Target, DUF5666 domain-containing protein: MTSRLKFTASVLAGGLLALSTGIAAHAADTVRVRGKIESFHGSTLVVKTREGETAKITLKDGWKPSSLAKASVDAIKPGDFVGVTSIPTADGKNGAVEVLIFPAAMKGTGEGSYAWDLQPNSTMTNATVANAVKSVNGHSLTLTYKGGEKVISIADGTPIVTTAPATEADLKPGATVFVPSQKADDGTLSSSRVVAGKNGVEPPM
Starting nanobody, the first current lead: QVQLQESGGGLVQAGGSLRLSCAASGSISGILAAGWYRQAPGKQREFVAISLPFGDLPAGSVKGRFTISRDNAKNTVYLQMNSLEPEDTAVYYCNVVHEDNRYWGQGTQVTVSA

This is the structural model for those sequences.
Amino acid sequence: MTSRLKFTASVLAGGLLALSTGIAAHAADTVRVRGKIESFHGSTLVVKTREGETAKITLKDGWKPSSLAKASVDAIKPGDFVGVTSIPTADGKNGAVEVLIFPAAMKGTGEGSYAWDLQPNSTMTNATVANAVKSVNGHSLTLTYKGGEKVISIADGTPIVTTAPATEADLKPGATVFVPSQKADDGTLSSSRVVAGKNGVEPPM
Amino acid sequence: QVQLQESGGGLVQAGGSLRLSCAASGSISGILAAGWYRQAPGKQREFVAISLPFGDLPAGSVKGRFTISRDNAKNTVYLQMNSLEPEDTAVYYCNVVHEDNRYWGQGTQVTVSA
Repeated sequence: MTSRLKFTASVLAGGLLALSTGIAAHAADTVRVRGKIESFHGSTLVVKTREGETAKITLKDGWKPSSLAKASVDAIKPGDFVGVTSIPTADGKNGAVEVLIFPAAMKGTGEGSYAWDLQPNSTMTNATVANAVKSVNGHSLTLTYKGGEKVISIADGTPIVTTAPATEADLKPGATVFVPSQKADDGTLSSSRVVAGKNGVEPPM
Repeated sequence: QVQLQESGGGLVQAGGSLRLSCAASGSISGILAAGWYRQAPGKQREFVAISLPFGDLPAGSVKGRFTISRDNAKNTVYLQMNSLEPEDTAVYYCNVVHEDNRYWGQGTQVTVSA
């Protein structure tokens, strides 16, 4: 009993360590922190998350703030590059949760369609607008990307945003932020970016 | 004007790891996008991992295995590649969007043997 238990523990520890070394080779866990700035001192940003937890994020040397500003859905034109988070609708279509209009220089950057974590069953699609059709109840976008095409409905009131310059004043306690972060094997968070909403815009990401 | 030079490619066995580096002339702080692309023989260039203002996007085929990062103090963009597979064999290119211009490196070969 004791020798078999000790042997089993050794095998489990060795097996778990081997699996842990595979996990340790994944220094790439991405964590998207969403919430309000609690404090910001030196390179340390503390965010109270939407879930009520506290996230402590180390900002890497050379980090940069950016801001999101409200945009009009009517500003979306054929040829624009957009990032759309969508969820399936009951009628088998796709409904936008949010739309980001990229600057022209970023056209094609990260083009494709990916599972997303903004909501359950959400998808992020970065694509060129092939067509935009206005209707009584909102807009419909036809998006083209390498590997596919997707039609997404945009109901009235859907957040539409674009990038804007940020300043240090945008990063004070109480500011709403989105901080795309990397999680190290020891659980510590770091980031080179802080995305703030400008003029009361909450980052919808 | 930004000039990019990749390094860190080479031959590695399946399951192994490599770290690619992309050294930039001048400062890369203020970049709209930085990223890694790859082109296998007979295929189109495809994105691998992109760092955007709102976060990082790995391609679906490399999600959980590859991580993009920056070190602005060293003017360098990195790609950490773990759990490499033979299908990852390609020339890897660094790309940067800075001040409305897109810049490419010369590429570095990654070869993953079975």

Every structure here is a computer model, and every statement about binding is inferred from those models; nothing has been measured. Residues are numbered sequentially along each chain.

## Trial 1: F54S and V97Y

A mutant of the starting nanobody carries F54S in CDR2 and V97Y in CDR3. Is the pair expected to help or hurt?

Prediction: the pair is expected to hurt, so the starting design remains the current lead. In the lead, the binder's F54 sits against the target's L100, F102, F178 and M205, while V97 rests on the target's A105. The mutant's modelled pose is too uncertain to show what replaces these contacts. A likely reason is that serine is too small and polar to fill a greasy site, though V97Y could share the blame.

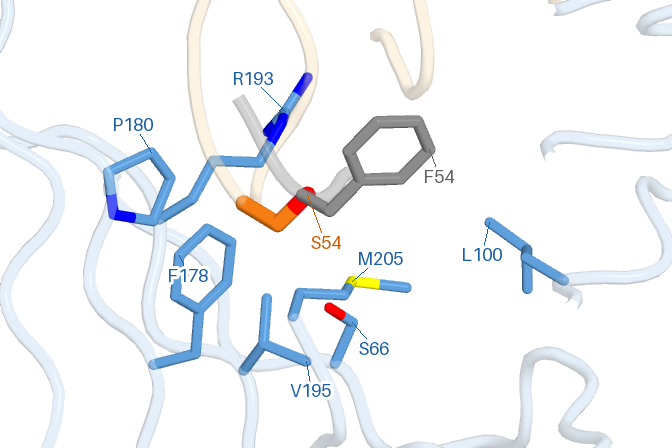
Close-up of F54S laid onto the earlier design's pose, with the old side chain gray, the new one orange and target residues including L100, F178 and M205 blue. Dashes in these pictures mark polar contacts in a single prediction; the text goes by what most predictions agree on, which may be fewer bonds.

## Trial 2: P53F and R102K

The next mutant changes P53 to phenylalanine in CDR2 and R102 to lysine in CDR3. What should happen to binding?

Prediction: this mutant is expected to help greatly, and it becomes the current lead. P53 touches only the target's M106. F53 instead packs against the target's S66, L68, L100, T163 and V195. K102 keeps a hydrogen bond to the backbone of the target's K107 but loses the one R102 makes to T109. The pose also shifts, and the binder's F54 gains contact with the target's W116. The larger, greasy phenylalanine probably accounts for much of the gain, although the two mutations are not separated.

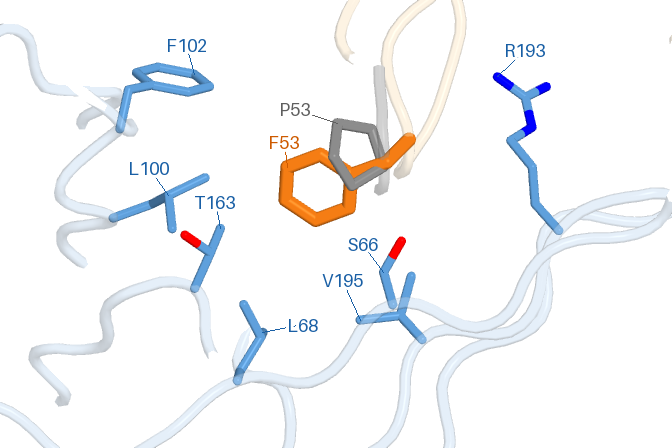
Close-up of P53F with target residues including S66, L68, L100, T163 and V195.

## Trial 3: F53Y and K102R

Now F53 becomes tyrosine, nearly the same shape plus a hydroxyl, and K102 returns to arginine. Does this mutant improve on the current lead?

Prediction: no, it is expected to hurt, and the lead stands. Y53 keeps the target's S66, L68, T163 and V195 but loses L100. Meanwhile R102 bonds to the backbones of the target's A105 and K107 and to T109, more hydrogen bonds than K102 makes. Those additions do not rescue the mutant. The tyrosine's polar hydroxyl may suit this largely greasy site poorly.

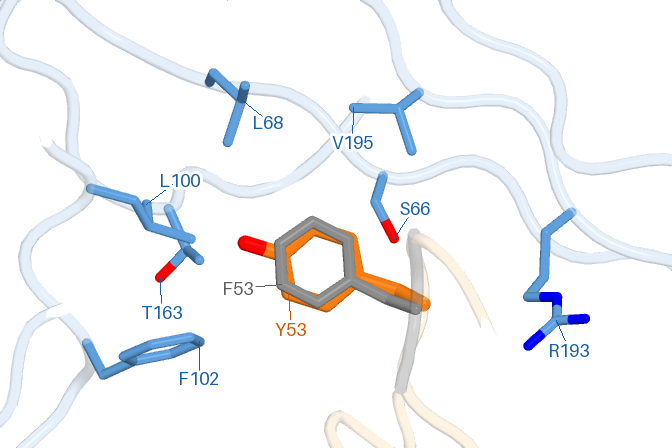
Close-up of F53Y with target residues including S66, L68, L100, T163 and V195.

## Trial 4: L57N and K102G

L57, at the far end of CDR2, becomes asparagine, and K102 becomes glycine. How does this mutant fare?

Prediction: it is expected to hurt badly, leaving the lead in place. L57 packs on the target's Y114 and W116; N57 keeps only Y114. G102 has no side chain to hydrogen-bond with the backbone of the target's K107, and it only just reaches A105. The pose shifts, bringing the binder's A33 onto the target's M106, which is not enough to compensate. Asparagine's polarity is a plausible problem beside two aromatic residues, but either mutation could be responsible.

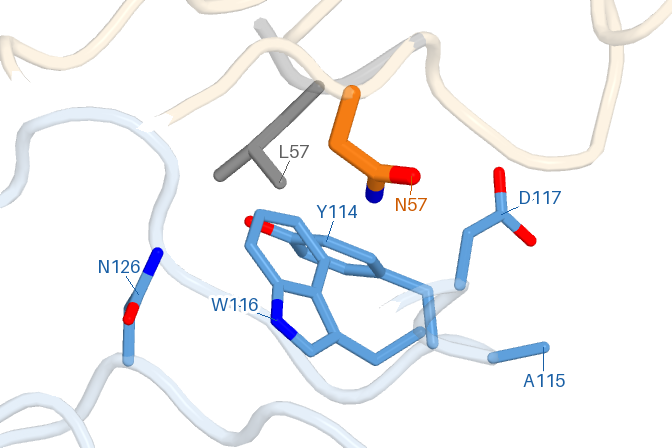
Close-up of L57N with target residues including Y114, W116 and N126.

## Trial 5: G30P and K102R

This mutant puts proline at G30 in CDR1 and tries arginine at position 102 again. Help, hurt or neither?

Prediction: neither; little change is expected, and the lead is kept. G30 lies only at the edge of the target's K64, and P30 has no steady contact at all. After a shift in pose, the neighboring S29 hydrogen-bonds to K64. R102 again bonds to the backbones of the target's A105 and K107 and to T109. The extra hydrogen bonds bring no predicted gain, perhaps because they sit in a polar area where water competes.

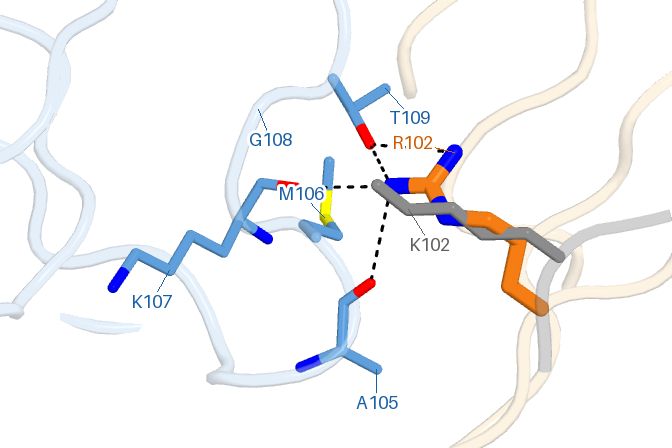
Close-up of K102R with target residues including A105, K107 and T109.

## Trial 6: V97I and D100S

Two CDR3 residues change: V97 gains one carbon as isoleucine, and D100 loses its charge as serine. Is the mutant better?

Prediction: it is expected to perform about the same, so the lead does not change. I97 extends the contact from the target's A105 to M106 and T109 as well. Position 100 lies at the edge of A105 before and after. The modest increase in size may simply add too little to matter.

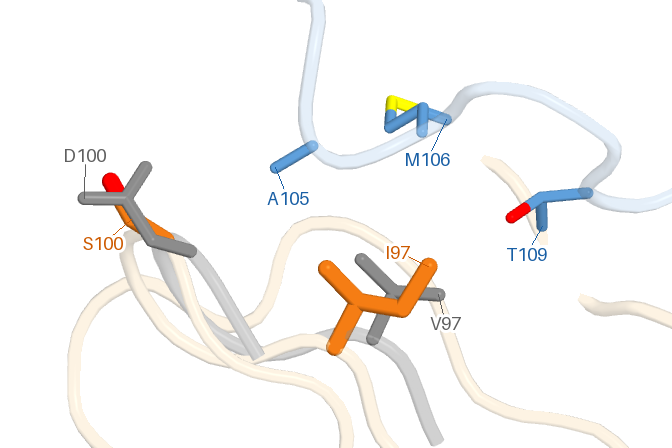
Close-up of V97I and D100S with the target's A105, M106 and T109.

## Trial 7: L57F and K102S

Here L57 becomes phenylalanine and K102 becomes serine. Which way does the balance tip?

Prediction: neither way; the mutant is expected to match the lead, which stays. F57 holds the target's Y114 and W116 and adds M124. S102 is too short to keep the hydrogen bond to K107's backbone and has no steady contact. The pose shifts, and the binder's L52 now packs on the target's F102. Added greasy contact may be offsetting the lost hydrogen bond, though the pair cannot show this directly.

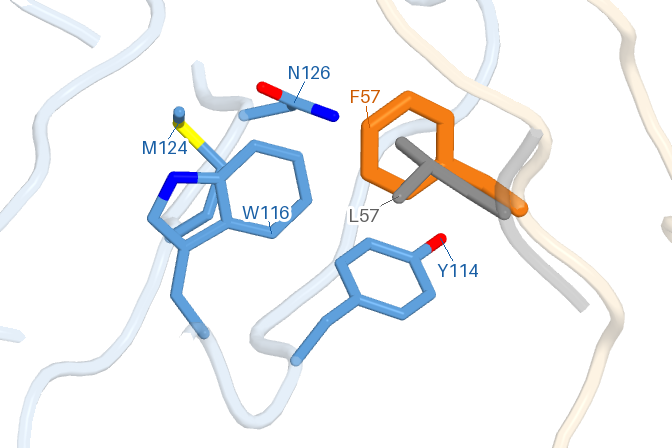
Close-up of L57F with the target's Y114, W116, M124 and N126.

## Trial 8: P58Y and E99Y

Two tyrosines arrive together, P58Y at the end of CDR2 and E99Y in CDR3. Do they earn their place?

Prediction: yes, the pair is expected to help, and this mutant is the new current lead. Yet Y58 stays at the margin of the target's Y114, as P58 does, and Y99 stays at the margin of A105, as E99 does. The pose shifts, but these contacts do not explain the gain, nor do they show which tyrosine matters.

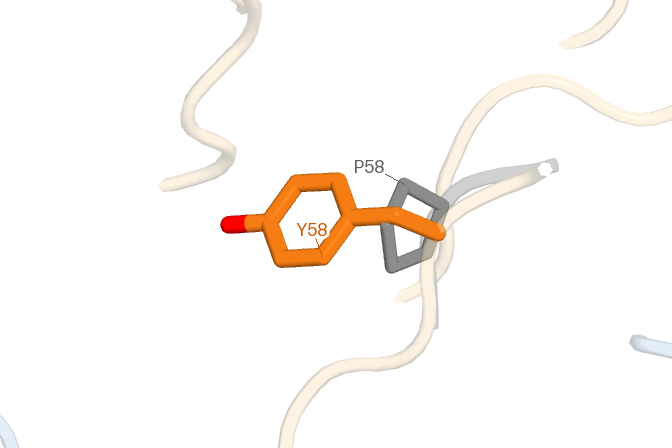
Close-up of P58Y, with no target residue close enough to be drawn.

## Trial 9: D56E and L57P

In CDR2, D56 becomes the longer acid glutamate and L57 becomes proline. What is the likely result?

Prediction: the mutant is expected to hurt, so the lead holds. E56 keeps the salt bridge that D56 makes with the target's R193. P57 keeps Y114 but loses W116. Since the charge pairing survives, the smaller greasy surface of proline is the likelier cause, though D56E is not cleared.

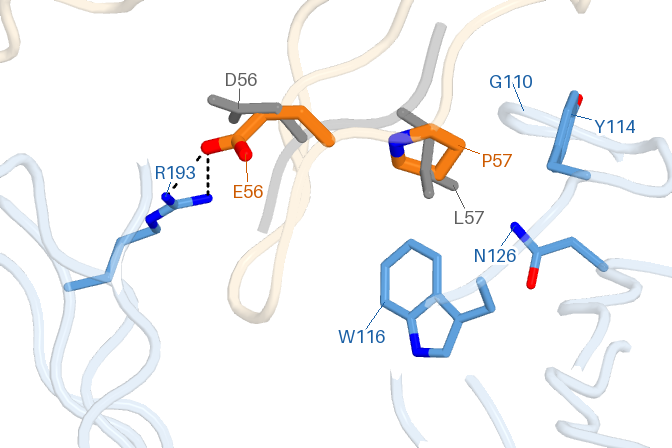
Close-up of L57P and D56E with target residues including Y114, W116 and R193.

## Trial 10: F53M and V97I

F53 becomes methionine, still greasy but no longer aromatic, and V97 becomes isoleucine. Is the swap tolerated?

Prediction: not well; it is expected to hurt, and the lead is unchanged. M53 stays on the target's S66, T163 and V195 but gives up L68 and L100. I97 retains A105 and M106 and loses T109. The slimmer methionine probably fills the site around position 53 less completely than phenylalanine.

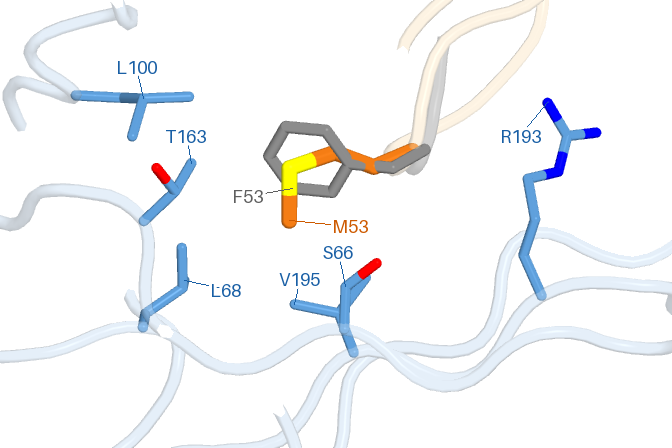
Close-up of F53M with target residues including S66, L68, L100, T163 and V195.

## Trial 11: A33M and V97M

Methionine replaces A33 in CDR1 and V97 in CDR3. Does the added bulk pay off?

Prediction: no, the mutant is expected to hurt and the lead stays put. A33 only grazes the target's M106 and T109, whereas M33 packs firmly on T109. M97 keeps A105 and M106 but loses T109. One contact is largely traded for another, and two larger side chains may crowd this part of the interface.

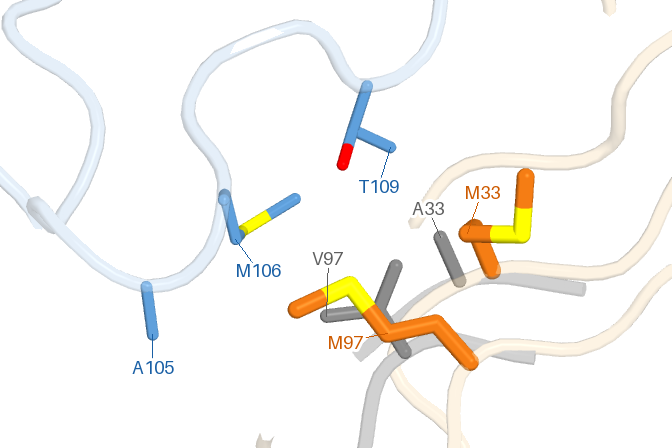
Close-up of V97M and A33M with the target's A105, M106 and T109.

## Trial 12: L32I and F54Y

L32 in CDR1 becomes isoleucine, while F54 in CDR2 becomes tyrosine. Does a hydroxyl at position 54 matter?

Prediction: little change is expected, and the lead remains. Y54 keeps all of F54's packing, on the target's L100, F102, W116, M124 and F178, and adds a hydrogen bond to N126. I32 keeps M106 but loses P103. The preserved aromatic ring fits the steady result; the new hydrogen bond brings no visible advantage.

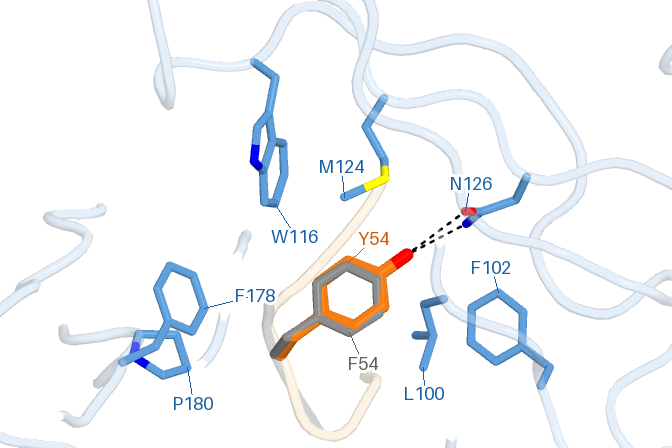
Close-up of F54Y with target residues including L100, F102, W116, N126 and F178.

## Trial 13: A34M and D100T

A34 in CDR1 becomes methionine, and D100 in CDR3 becomes threonine. Can this pair move the result?

Prediction: it can; the mutant is expected to help and becomes the current lead. Position 34 has no steady target contact before or after. D100 sits at the edge of the target's A105, and T100 loses even that, while the binder's V97 also lets go of A105. The contacts therefore do not explain the improvement.

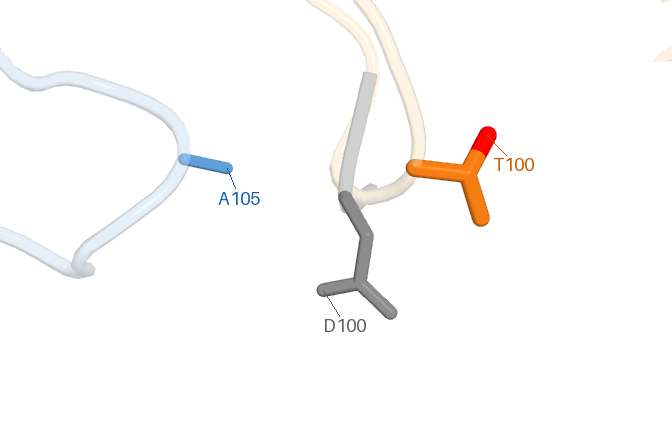
Close-up of D100T with the target's A105.

## Trial 14: F54L and L57Q

F54 becomes leucine, greasy but not aromatic, and L57 becomes glutamine. How costly or useful is this?

Prediction: costly; the mutant is expected to hurt badly, and the lead survives. L54 keeps the target's L100, F102 and F178 and gains M205, but loses W116. Q57 still packs on Y114 and adds a hydrogen bond to N126. Elsewhere, F53 trades L68 for F102, S17 leaves A24, and V97 leaves M106. Losing the aromatic ring at position 54 is a reasonable suspect, with L57Q a possible accomplice.

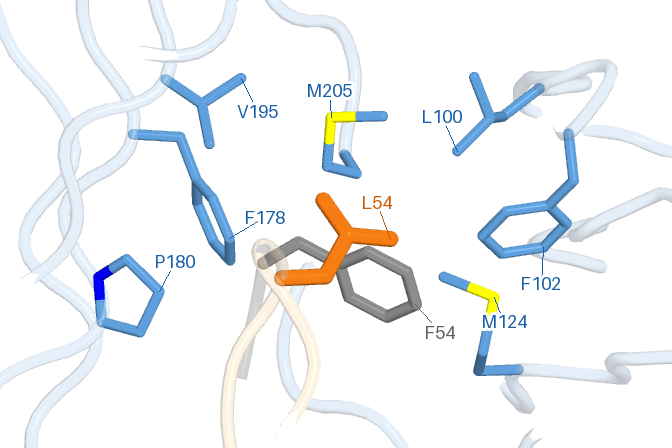
Close-up of F54L with target residues including L100, F102, F178 and M205.

## Trial 15: G55Y and Y58I

G55 in CDR2 gains a large aromatic side chain as tyrosine, and Y58 becomes isoleucine. Is more contact better?

Prediction: not here; the mutant is expected to hurt badly, and the lead is kept. Y55 packs on the target's W116, M124, F178 and M205, hydrogen-bonds to N126, and retains the backbone hydrogen bond to R193. I58 remains marginal to Y114. But the pose shifts: F53 loses L68 and L100, and S17 loses A24, while L52 gains F102 and M106 and F54 gains S66. Tyrosine's bulk may displace its neighbors, although Y58I is not ruled out.

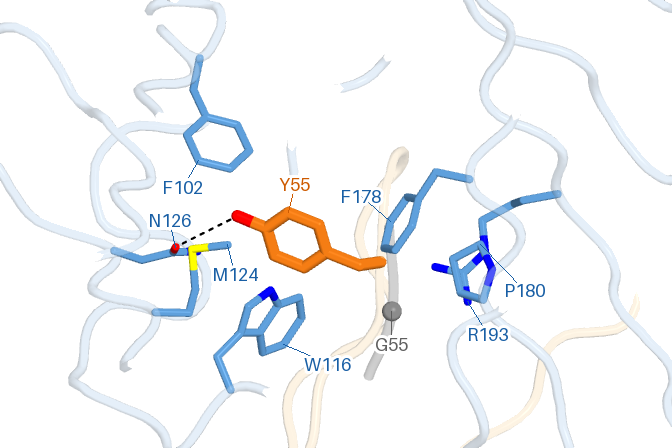
Close-up of G55Y with target residues including W116, M124, N126, F178 and R193.

## What this target wants from a binder

The overall best design is the mutant from trial 13, predicted to be far better than the start. It carries A34M, P53F, P58Y, E99Y, D100T and R102K.

Final design: QVQLQESGGGLVQAGGSLRLSCAASGSISGILAMGWYRQAPGKQREFVAISLFFGDLYAGSVKGRFTISRDNAKNTVYLQMNSLEPEDTAVYYCNVVHYTNKYWGQGTQVTVSA

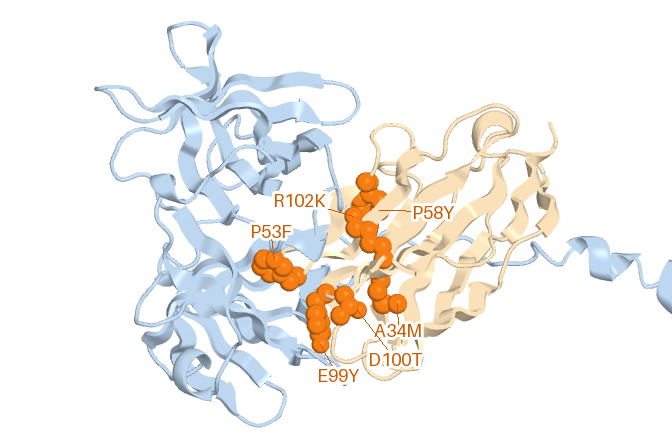
The whole final complex, with the target pale blue, the binder pale orange and the side chains that differ from the start as orange spheres.

The predictions favor a greasy, aromatic CDR2. At position 53, phenylalanine covers the target's S66, L68, L100, T163 and V195, and both tyrosine and methionine appear in weaker mutants. At position 54, phenylalanine or tyrosine seems suitable, while serine and leucine appear in losing pairs. Position 57 favors leucine or phenylalanine beside the target's Y114; asparagine, proline and glutamine are best avoided, with the caution that each was tested alongside another mutation.

Next to these, a small G55 and an acid at position 56 both engage the target's R193, G55 through its backbone and D56 through a salt bridge. In CDR3, a compact V97 suits the area around M106 and T109; isoleucine gives no clear gain, and methionine appears in a losing pair. K102 bonds to K107's backbone, but the results with arginine and serine suggest that this bond is neither a reliable source of improvement nor strictly essential.

The benefits of the mutations at positions 34, 58, 99 and 100 remain unexplained by contacts. The broader lesson is to protect a well-packed core before adding contacts: extra hydrogen bonds or bulk do not compensate, in these predictions, when that core is disturbed.